Student: The target is a DUF3081 family protein from Shewanella: MKNEIDIQWVLRVVNKINAEGEKLDGGYKLNGLTVTSDLEGYNISIEDGRCSLHIGFHNVYDFDYPDASAIENFMARMRQVASSTAD

The starting minibinder is: SEEELEEIERRIEELIKEFEEKKEELEELIAKVEDEELAEKASDVLEMKSLSVEIALEDENLAVTENTVDWLQRNVDILNHWINKLKEKLAQ

The two are predicted to dock like this:
Amino acid sequence: MKNEIDIQWVLRVVNKINAEGEKLDGGYKLNGLTVTSDLEGYNISIEDGRCSLHIGFHNVYDFDYPDASAIENFMARMRQVASSTAD
Amino acid sequence: SEEELEEIERRIEELIKEFEEKKEELEELIAKVEDEELAEKASDVLEMKSLSVEIALEDENLAVTENTVDWLQRNVDILNHWINKLKEKLAQ
């Protein structure tokens, strides 16, 4: 079982990626993390190529990963974005 | 330039005001629509987008850039999308 994800913290990372990231078709990319959202505003996806974090209604999330090493790398990328400044 | 930065800040302020206005409008429409499934979906979207914008407004490190303008505009557009959906339902 994945420990409780702090959805507000995840949204802070998403906001930084949206604000500072490279604009792509349908999303933004920063620090190896790609954020996309659907057109109706239902879902937010954060992907690094191996892991996918999907956030939906009622703060329900789905985290898809192949192994523990992939989780560690994904979370390290997230923490790096969270600790950066938007100067 | 200083002029470009001031324009971006003005656009952000305008978009935040517009978001708040659309949030209030959507809340009123949600309360009126009788289709429970549609109302729940609209309410869920509004809740998530309100949280995302609230977090962005509290984040001292959020960049004052064209990306931020684009992101805020997309959030307003999403609320408008749902506003139009609910208005069409109520007009039936």

All structures and effects on binding here come from computational predictions, not measurements.

Would histidine in place of the binder's Leu51 be considered an affinity-maturing change?

Tutor: No, it is predicted to erode affinity. Leu51, on helix 2, rests against the target's Leu11, and with histidine the binder cannot be placed reliably. A polar ring probably suits this hydrophobic contact poorly. The starting design remains our reference, the best so far.

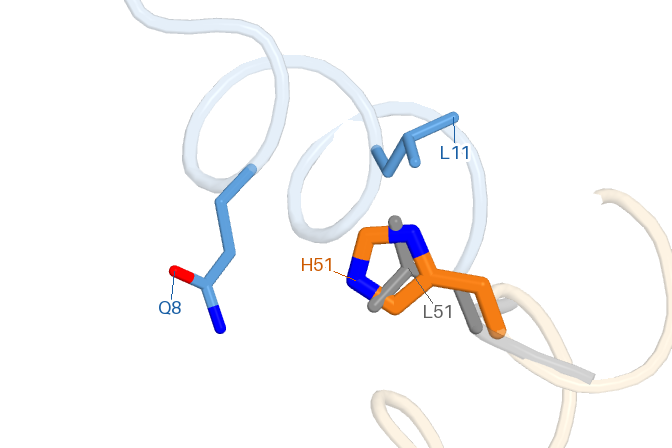
Histidine in place of Leu51, with the old side chain gray, the new one orange, and target residues Gln8 and Leu11 blue. Here and below, any dashes link polar atoms that lie close in one sampled model; the text goes by what most predictions agree on, which may be fewer bonds.

Student: Explain what aspartate in place of Asn61 does to binding.

Tutor: It leaves predicted binding about the same. Asn61, in a binder loop, lies against the target's Thr85. Aspartate only grazes that residue and others nearby, including the target's Lys16, so its charge finds no firm partner.

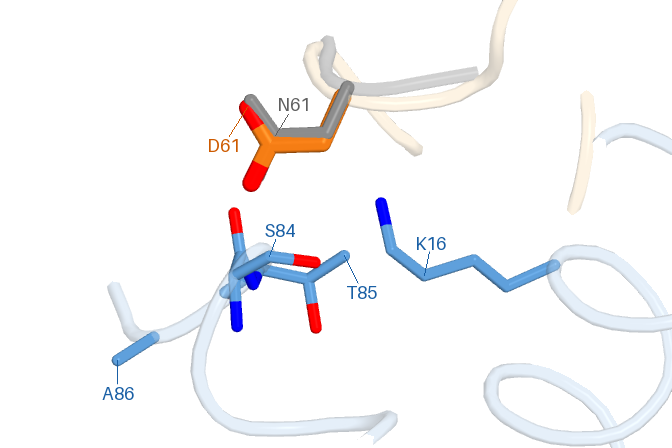
Aspartate in place of Asn61, with target residues Lys16, Ser84, Thr85 and Ala86.

Student: Would a variant with glutamine in place of Arg74 bind better or worse than the reference?

Tutor: Neither; it is predicted to be about the same. Both side chains, on binder helix 3, merely brush the target's Tyr28. The binder's Ser52 and Trp71 lose contacts with the target's Asn15, at no apparent cost.

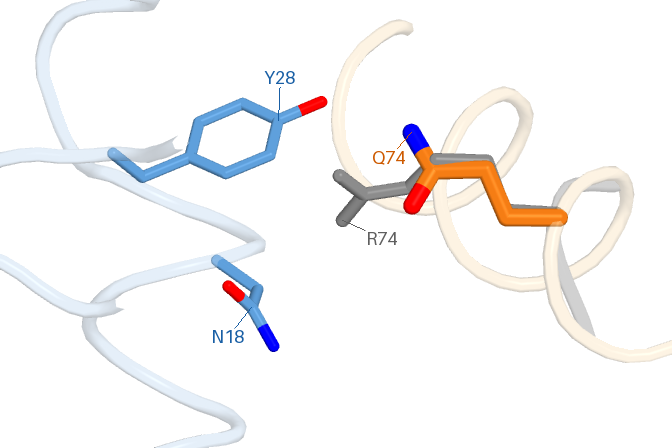
Glutamine in place of Arg74, with target residues Asn18 and Tyr28.

Student: Do alanine in place of Val45 and lysine in place of His81 leave binding unchanged?

Tutor: Yes, essentially unchanged in the prediction. Alanine still reaches the target's Tyr42, which the binder's Asp44 now also touches. Lysine gives up the histidine's packing against the target's Glu40 and forms no salt bridge in return.

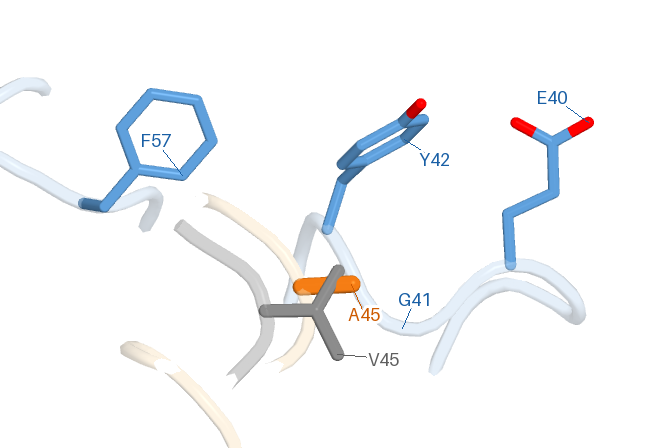
Alanine in place of Val45, with target residues Glu40, Gly41, Tyr42 and Phe57.

Student: Do tryptophan in place of the binder's Ile55 and tyrosine in place of Trp82 improve complementarity?

Tutor: No, predicted binding becomes far worse. Ile55 nestles against the target's Gln8, Leu11 and Arg12, while Trp82 contacts the target's Tyr42 and hydrogen-bonds to its Glu40 backbone. The variant has no dependable bound arrangement. Tryptophan may be too bulky at 55, but this step cannot separate the two substitutions.

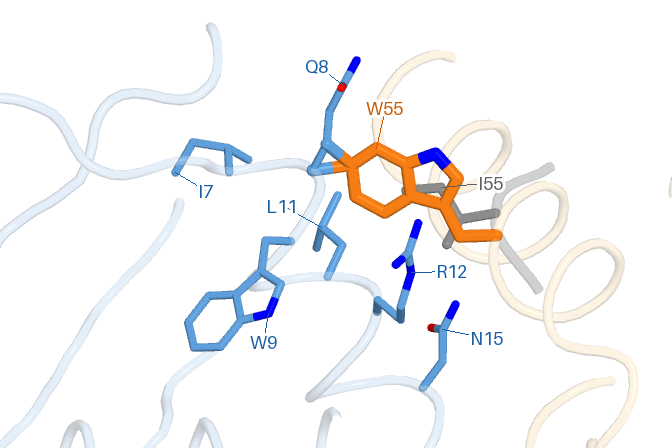
Tryptophan in place of Ile55, with target residues including Gln8, Leu11 and Arg12.

Student: Suppose leucine were put in place of Met48, and glutamine in place of Trp82. What would happen to binding?

Tutor: Little change is expected. Leucine settles against the target's Ile44, which methionine hardly reaches. Glutamine loses the packing against the target's Tyr42 but keeps the hydrogen bond to its Glu40 backbone. The binder's Val45 and His81 add contacts, so gains and losses may cancel.

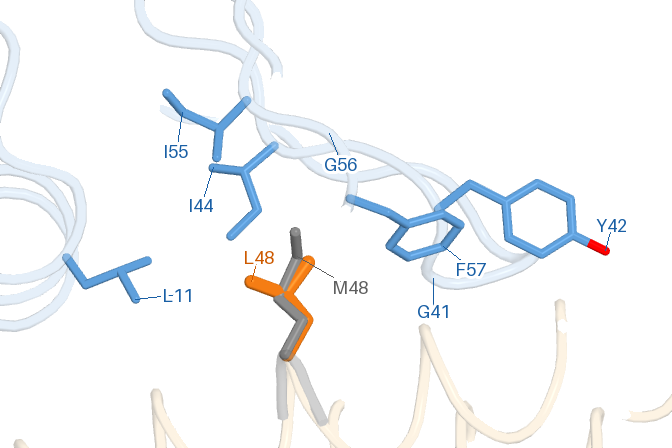
Leucine in place of Met48, with target residues including Leu11, Tyr42 and Ile44.

Student: Would isoleucine in place of Asn67 mature affinity?

Tutor: No, computed affinity falls. Asn67, on binder helix 3, hydrogen-bonds to the target backbone at Ala19 and Gly21 and leans on the target's Tyr28. Isoleucine's side chain cannot make such bonds, which may be why the binder's placement becomes uncertain.

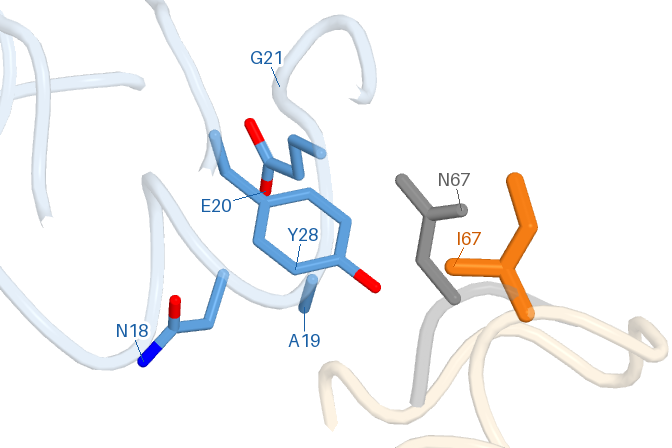
Isoleucine in place of Asn67, with target residues including Ala19, Gly21 and Tyr28.

Student: Explain what tyrosine in place of Asp44, together with methionine in place of Trp71, does to binding.

Tutor: The pair enhances predicted binding and becomes the reference. Asp44 contacts the target's Phe57 and His58. Tyrosine spreads further, onto the target's Tyr42 and Gly56, and hydrogen-bonds to its Gly56 backbone and Asn59. Methionine preserves tryptophan's packing against the target's Asn15 and Asn18. The contacts suggest that a ring with a polar tip suits the patch facing 44, though neither substitution is tested alone.

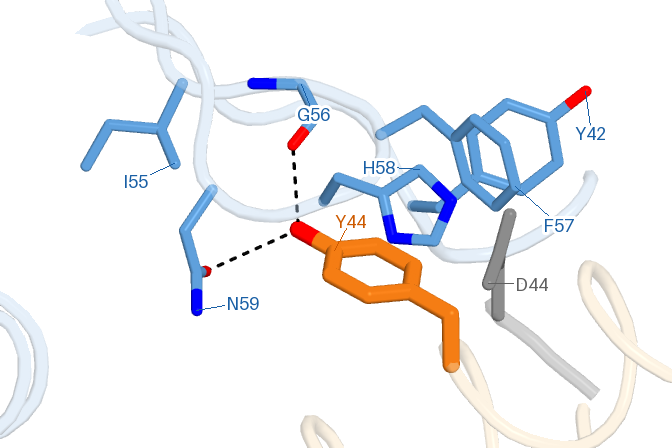
Tyrosine in place of Asp44, with target residues including Tyr42, Gly56, Phe57, His58 and Asn59.

Student: Would the binder do better or worse with phenylalanine in place of Asp70?

Tutor: Worse than the reference, by prediction. Either residue only skims the target's Tyr28. Asp70 pairs with the target's Lys23 in the starting design but not in the present reference, so the contacts do not explain the drop.

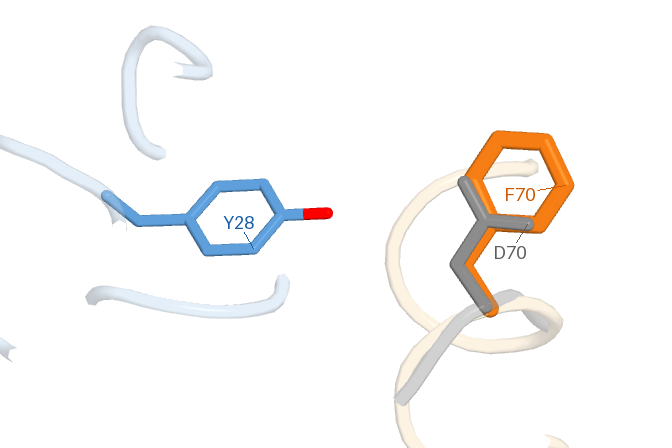
Phenylalanine in place of Asp70, with target residue Tyr28.

Student: Do arginine in place of Lys41 and leucine in place of Ala56 leave binding unchanged?

Tutor: Yes, modelled binding hardly moves. Arginine keeps lysine's contact with the target's Phe57 and adds packing and a hydrogen bond with its Tyr42. Leucine, like alanine, scarcely meets the target's Asn15. Added contacts need not bring an advantage, and neither substitution is kept.

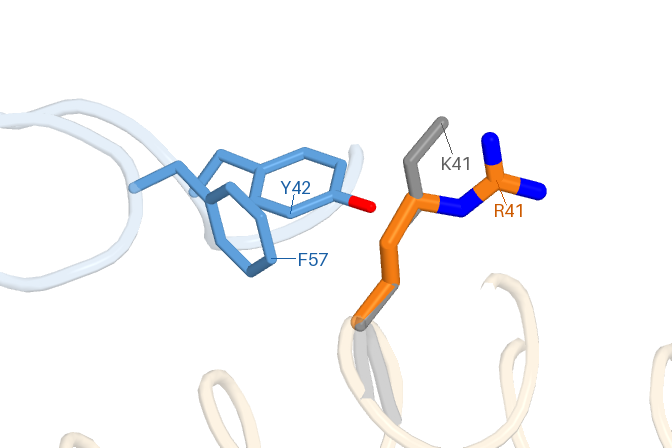
Arginine in place of Lys41, with target residues Tyr42 and Phe57.

Student: Does glutamine in place of Met48 improve complementarity?

Tutor: No, predicted binding is about the same. In this reference Met48 lies against the target's Ile7 and Leu11, whereas glutamine makes only glancing contacts. New contacts from the binder's Tyr44 and His81 may compensate, or the position may simply be tolerant.

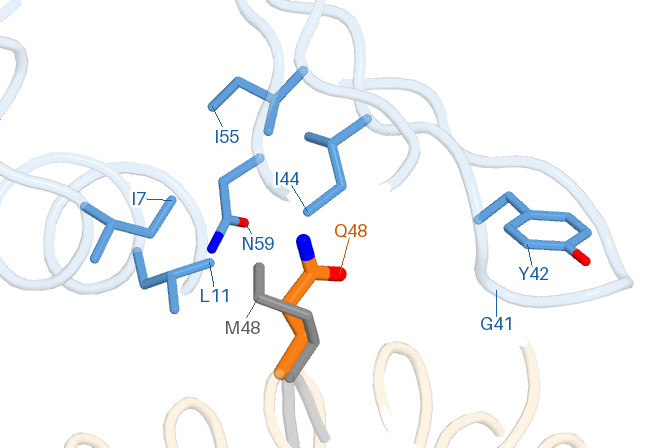
Glutamine in place of Met48, with target residues including Ile7, Leu11 and Ile44.

Student: Suppose leucine were introduced in place of Asp70. What would happen?

Tutor: Binding is expected to weaken. Leucine, like aspartate, sits at the fringe of the target's Tyr28, and the contacts again offer no cause. Since phenylalanine also fares worse, this position may prefer a charged or polar residue to a hydrophobic one.

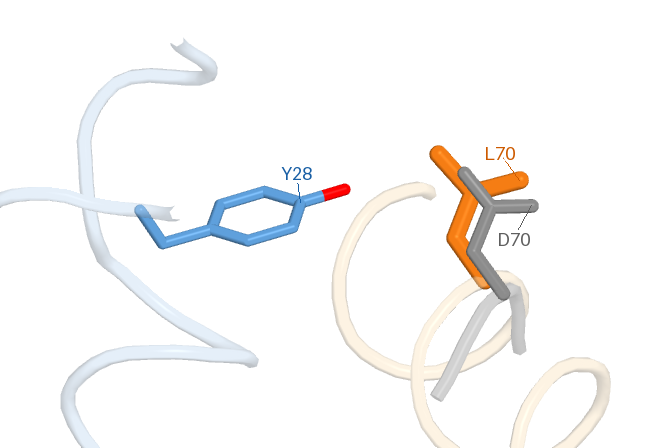
Leucine in place of Asp70, with target residue Tyr28.

Student: Would arginine in place of the binder's Glu40 count as affinity-maturing?

Tutor: No, computed affinity stays flat. In this comparison glutamate only brushes the target's Phe57 and His58, and arginine only Phe57. Such light contact may be why reversing the charge matters little.

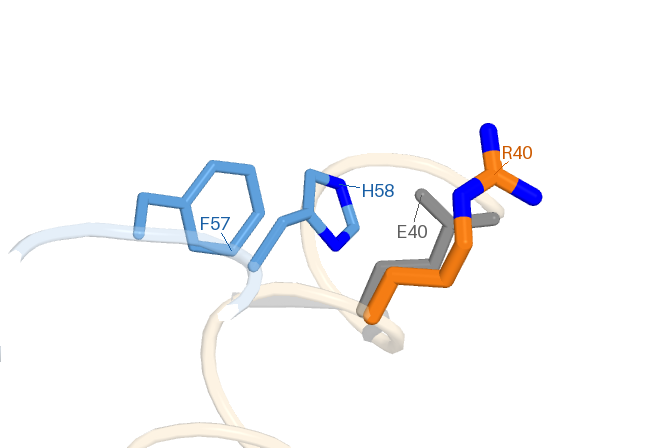
Arginine in place of the binder's Glu40, with target residues Phe57 and His58.

Student: Explain what tryptophan in place of Tyr44 and histidine in place of Ala63 do to binding.

Tutor: Together they impair predicted binding. Tryptophan covers the same patch as tyrosine but loses the hydrogen bonds to the target's Gly56 and Asn59. Histidine adds a hydrogen bond to the target's Glu20, which alanine just touches, yet its loop neighbours Asp59, Asn61 and Leu62 lose contacts with the target's Lys16, Ala86 and Ala19, respectively. Either substitution could be responsible.

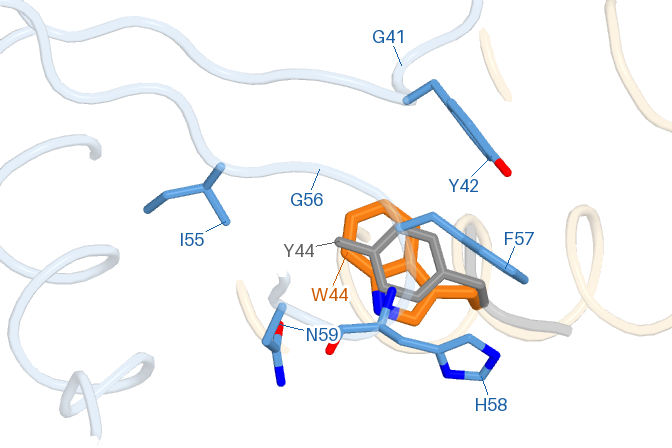
Tryptophan in place of Tyr44, with target residues including Tyr42, Gly56, Phe57 and Asn59.

Student: Would aspartate in place of Asn61, made in the current reference, bind better or worse?

Tutor: Better, the prediction says, and it becomes the reference. Aspartate retains asparagine's contact with the target's Thr85 and the backbone hydrogen bond with its Ala86. It trades a hydrogen bond to the target's Lys16 for a salt bridge with its Arg12, which the binder's Asp59 now also engages. The same substitution is neutral in the earlier step, so its value probably depends on how the loop is seated.

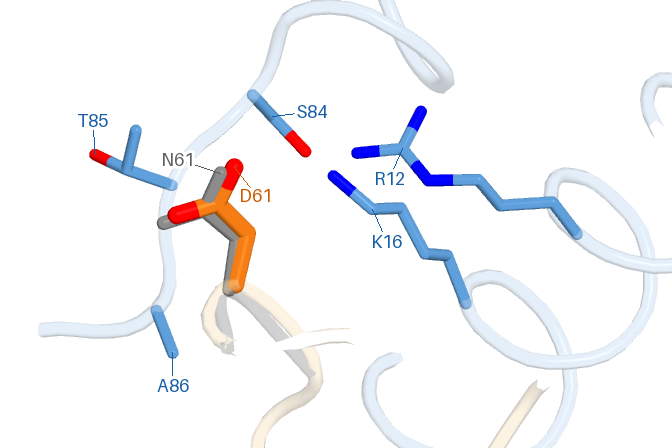
Aspartate in place of Asn61, with target residues including Arg12, Lys16, Thr85 and Ala86.

Student: Do valine in place of the binder's Ile55 and histidine in place of Trp82 leave binding unchanged?

Tutor: No, predicted binding goes up, and both enter the reference. Valine stays against the target's Gln8 and Arg12 but lets go of its Leu11. Histidine, like tryptophan, hydrogen-bonds to the target's Glu40 backbone and touches its Tyr42. Meanwhile the binder's Tyr44 exchanges contacts with the target's His58 and Asn59 for a bond to the Tyr42 backbone. Smaller side chains may let the helices settle better, but neither can be credited alone.

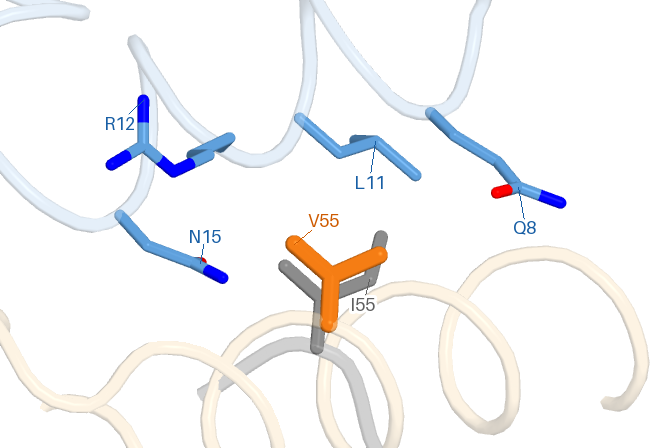
Valine in place of Ile55, with target residues Gln8, Leu11, Arg12 and Asn15.

Student: Does alanine in place of Ser52 improve complementarity?

Tutor: No, modelled binding is about the same. Alanine loses serine's side-chain hydrogen bond to the target's Asn15, keeps the backbone one, and gains packing against the target's Leu11, plausibly an even trade. Serine stays.

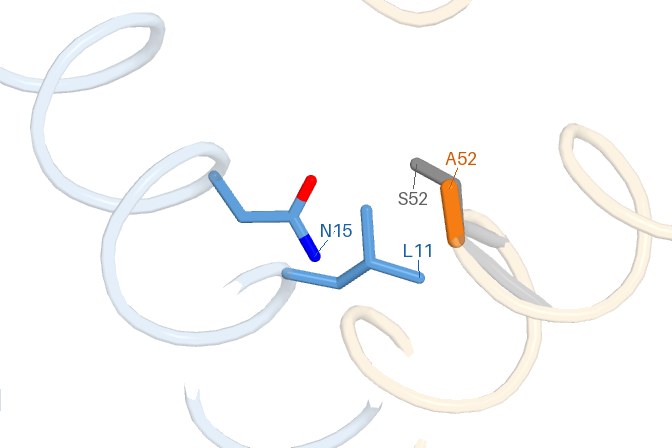
Alanine in place of Ser52, with target residues Leu11 and Asn15.

Student: Suppose glutamate were introduced in place of Lys32. What would happen to binding?

Tutor: Probably little at all, according to the prediction. This position is on binder helix 1, where neither residue makes lasting contact with the target.

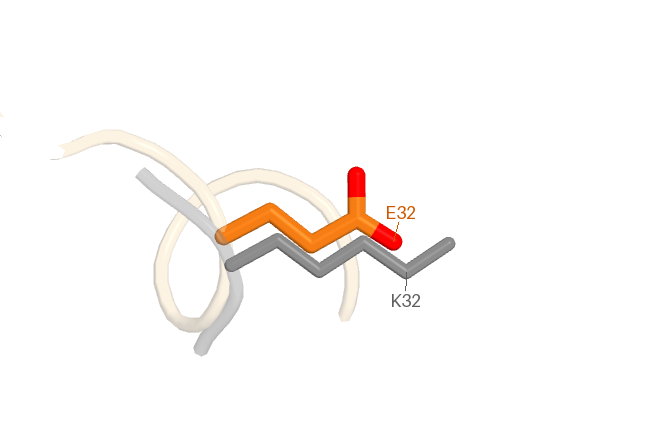
Glutamate in place of Lys32, with no target residue near enough to be drawn.

Student: Which design is best overall?

Tutor: The one carrying Tyr44, Val55, Asp61, Met71 and His82. It is predicted to bind far better than the starting design, with a confidently modelled interface.

Its sequence is: SEEELEEIERRIEELIKEFEEKKEELEELIAKVEDEELAEKASYVLEMKSLSVEVALEDEDLAVTENTVDMLQRNVDILNHHINKLKEKLAQ

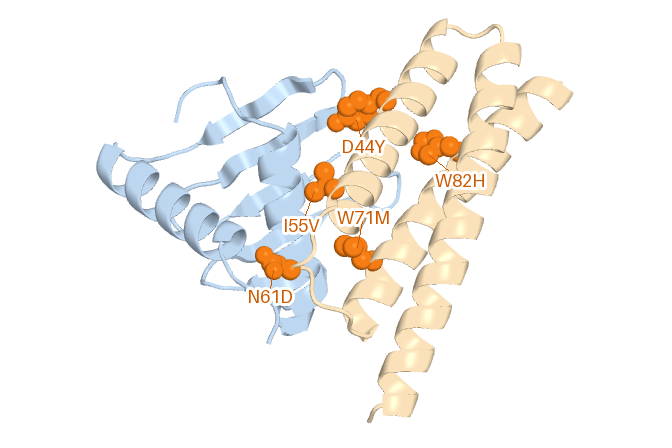
The whole final complex, with the target pale blue, the binder pale orange, and side chains that differ from the start as orange spheres.

Student: What does this target want from a binder?

Tutor: The predictions favor an interface built from helix 2, helix 3 and the loop between them. On helix 2, they favor tyrosine at 44, covering the target's Tyr42 and Phe57 while hydrogen-bonding to nearby backbone, and modest aliphatic residues, Leu51 and Val55, against the target helix bearing Gln8 and Leu11. In the loop, acidic Asp59 and Asp61 pair with the target's Arg12. Helix 3 is best served by Asn67 bonding to target backbone, Met71 lying over the target's Asn15 and Asn18, and a hydrogen-bond donor such as His82 facing its Glu40 backbone. The evidence for 44, 55, 71 and 82 comes only from paired substitutions.

The predictions argue against histidine at 51 and hydrophobic replacements at 67 or 70. They also disfavor tryptophan at 55 combined with tyrosine at 82, and tryptophan at 44 combined with histidine at 63. Binder positions 32, 40, 48, 52 and 74 tolerate the substitutions tried, with no clear gain.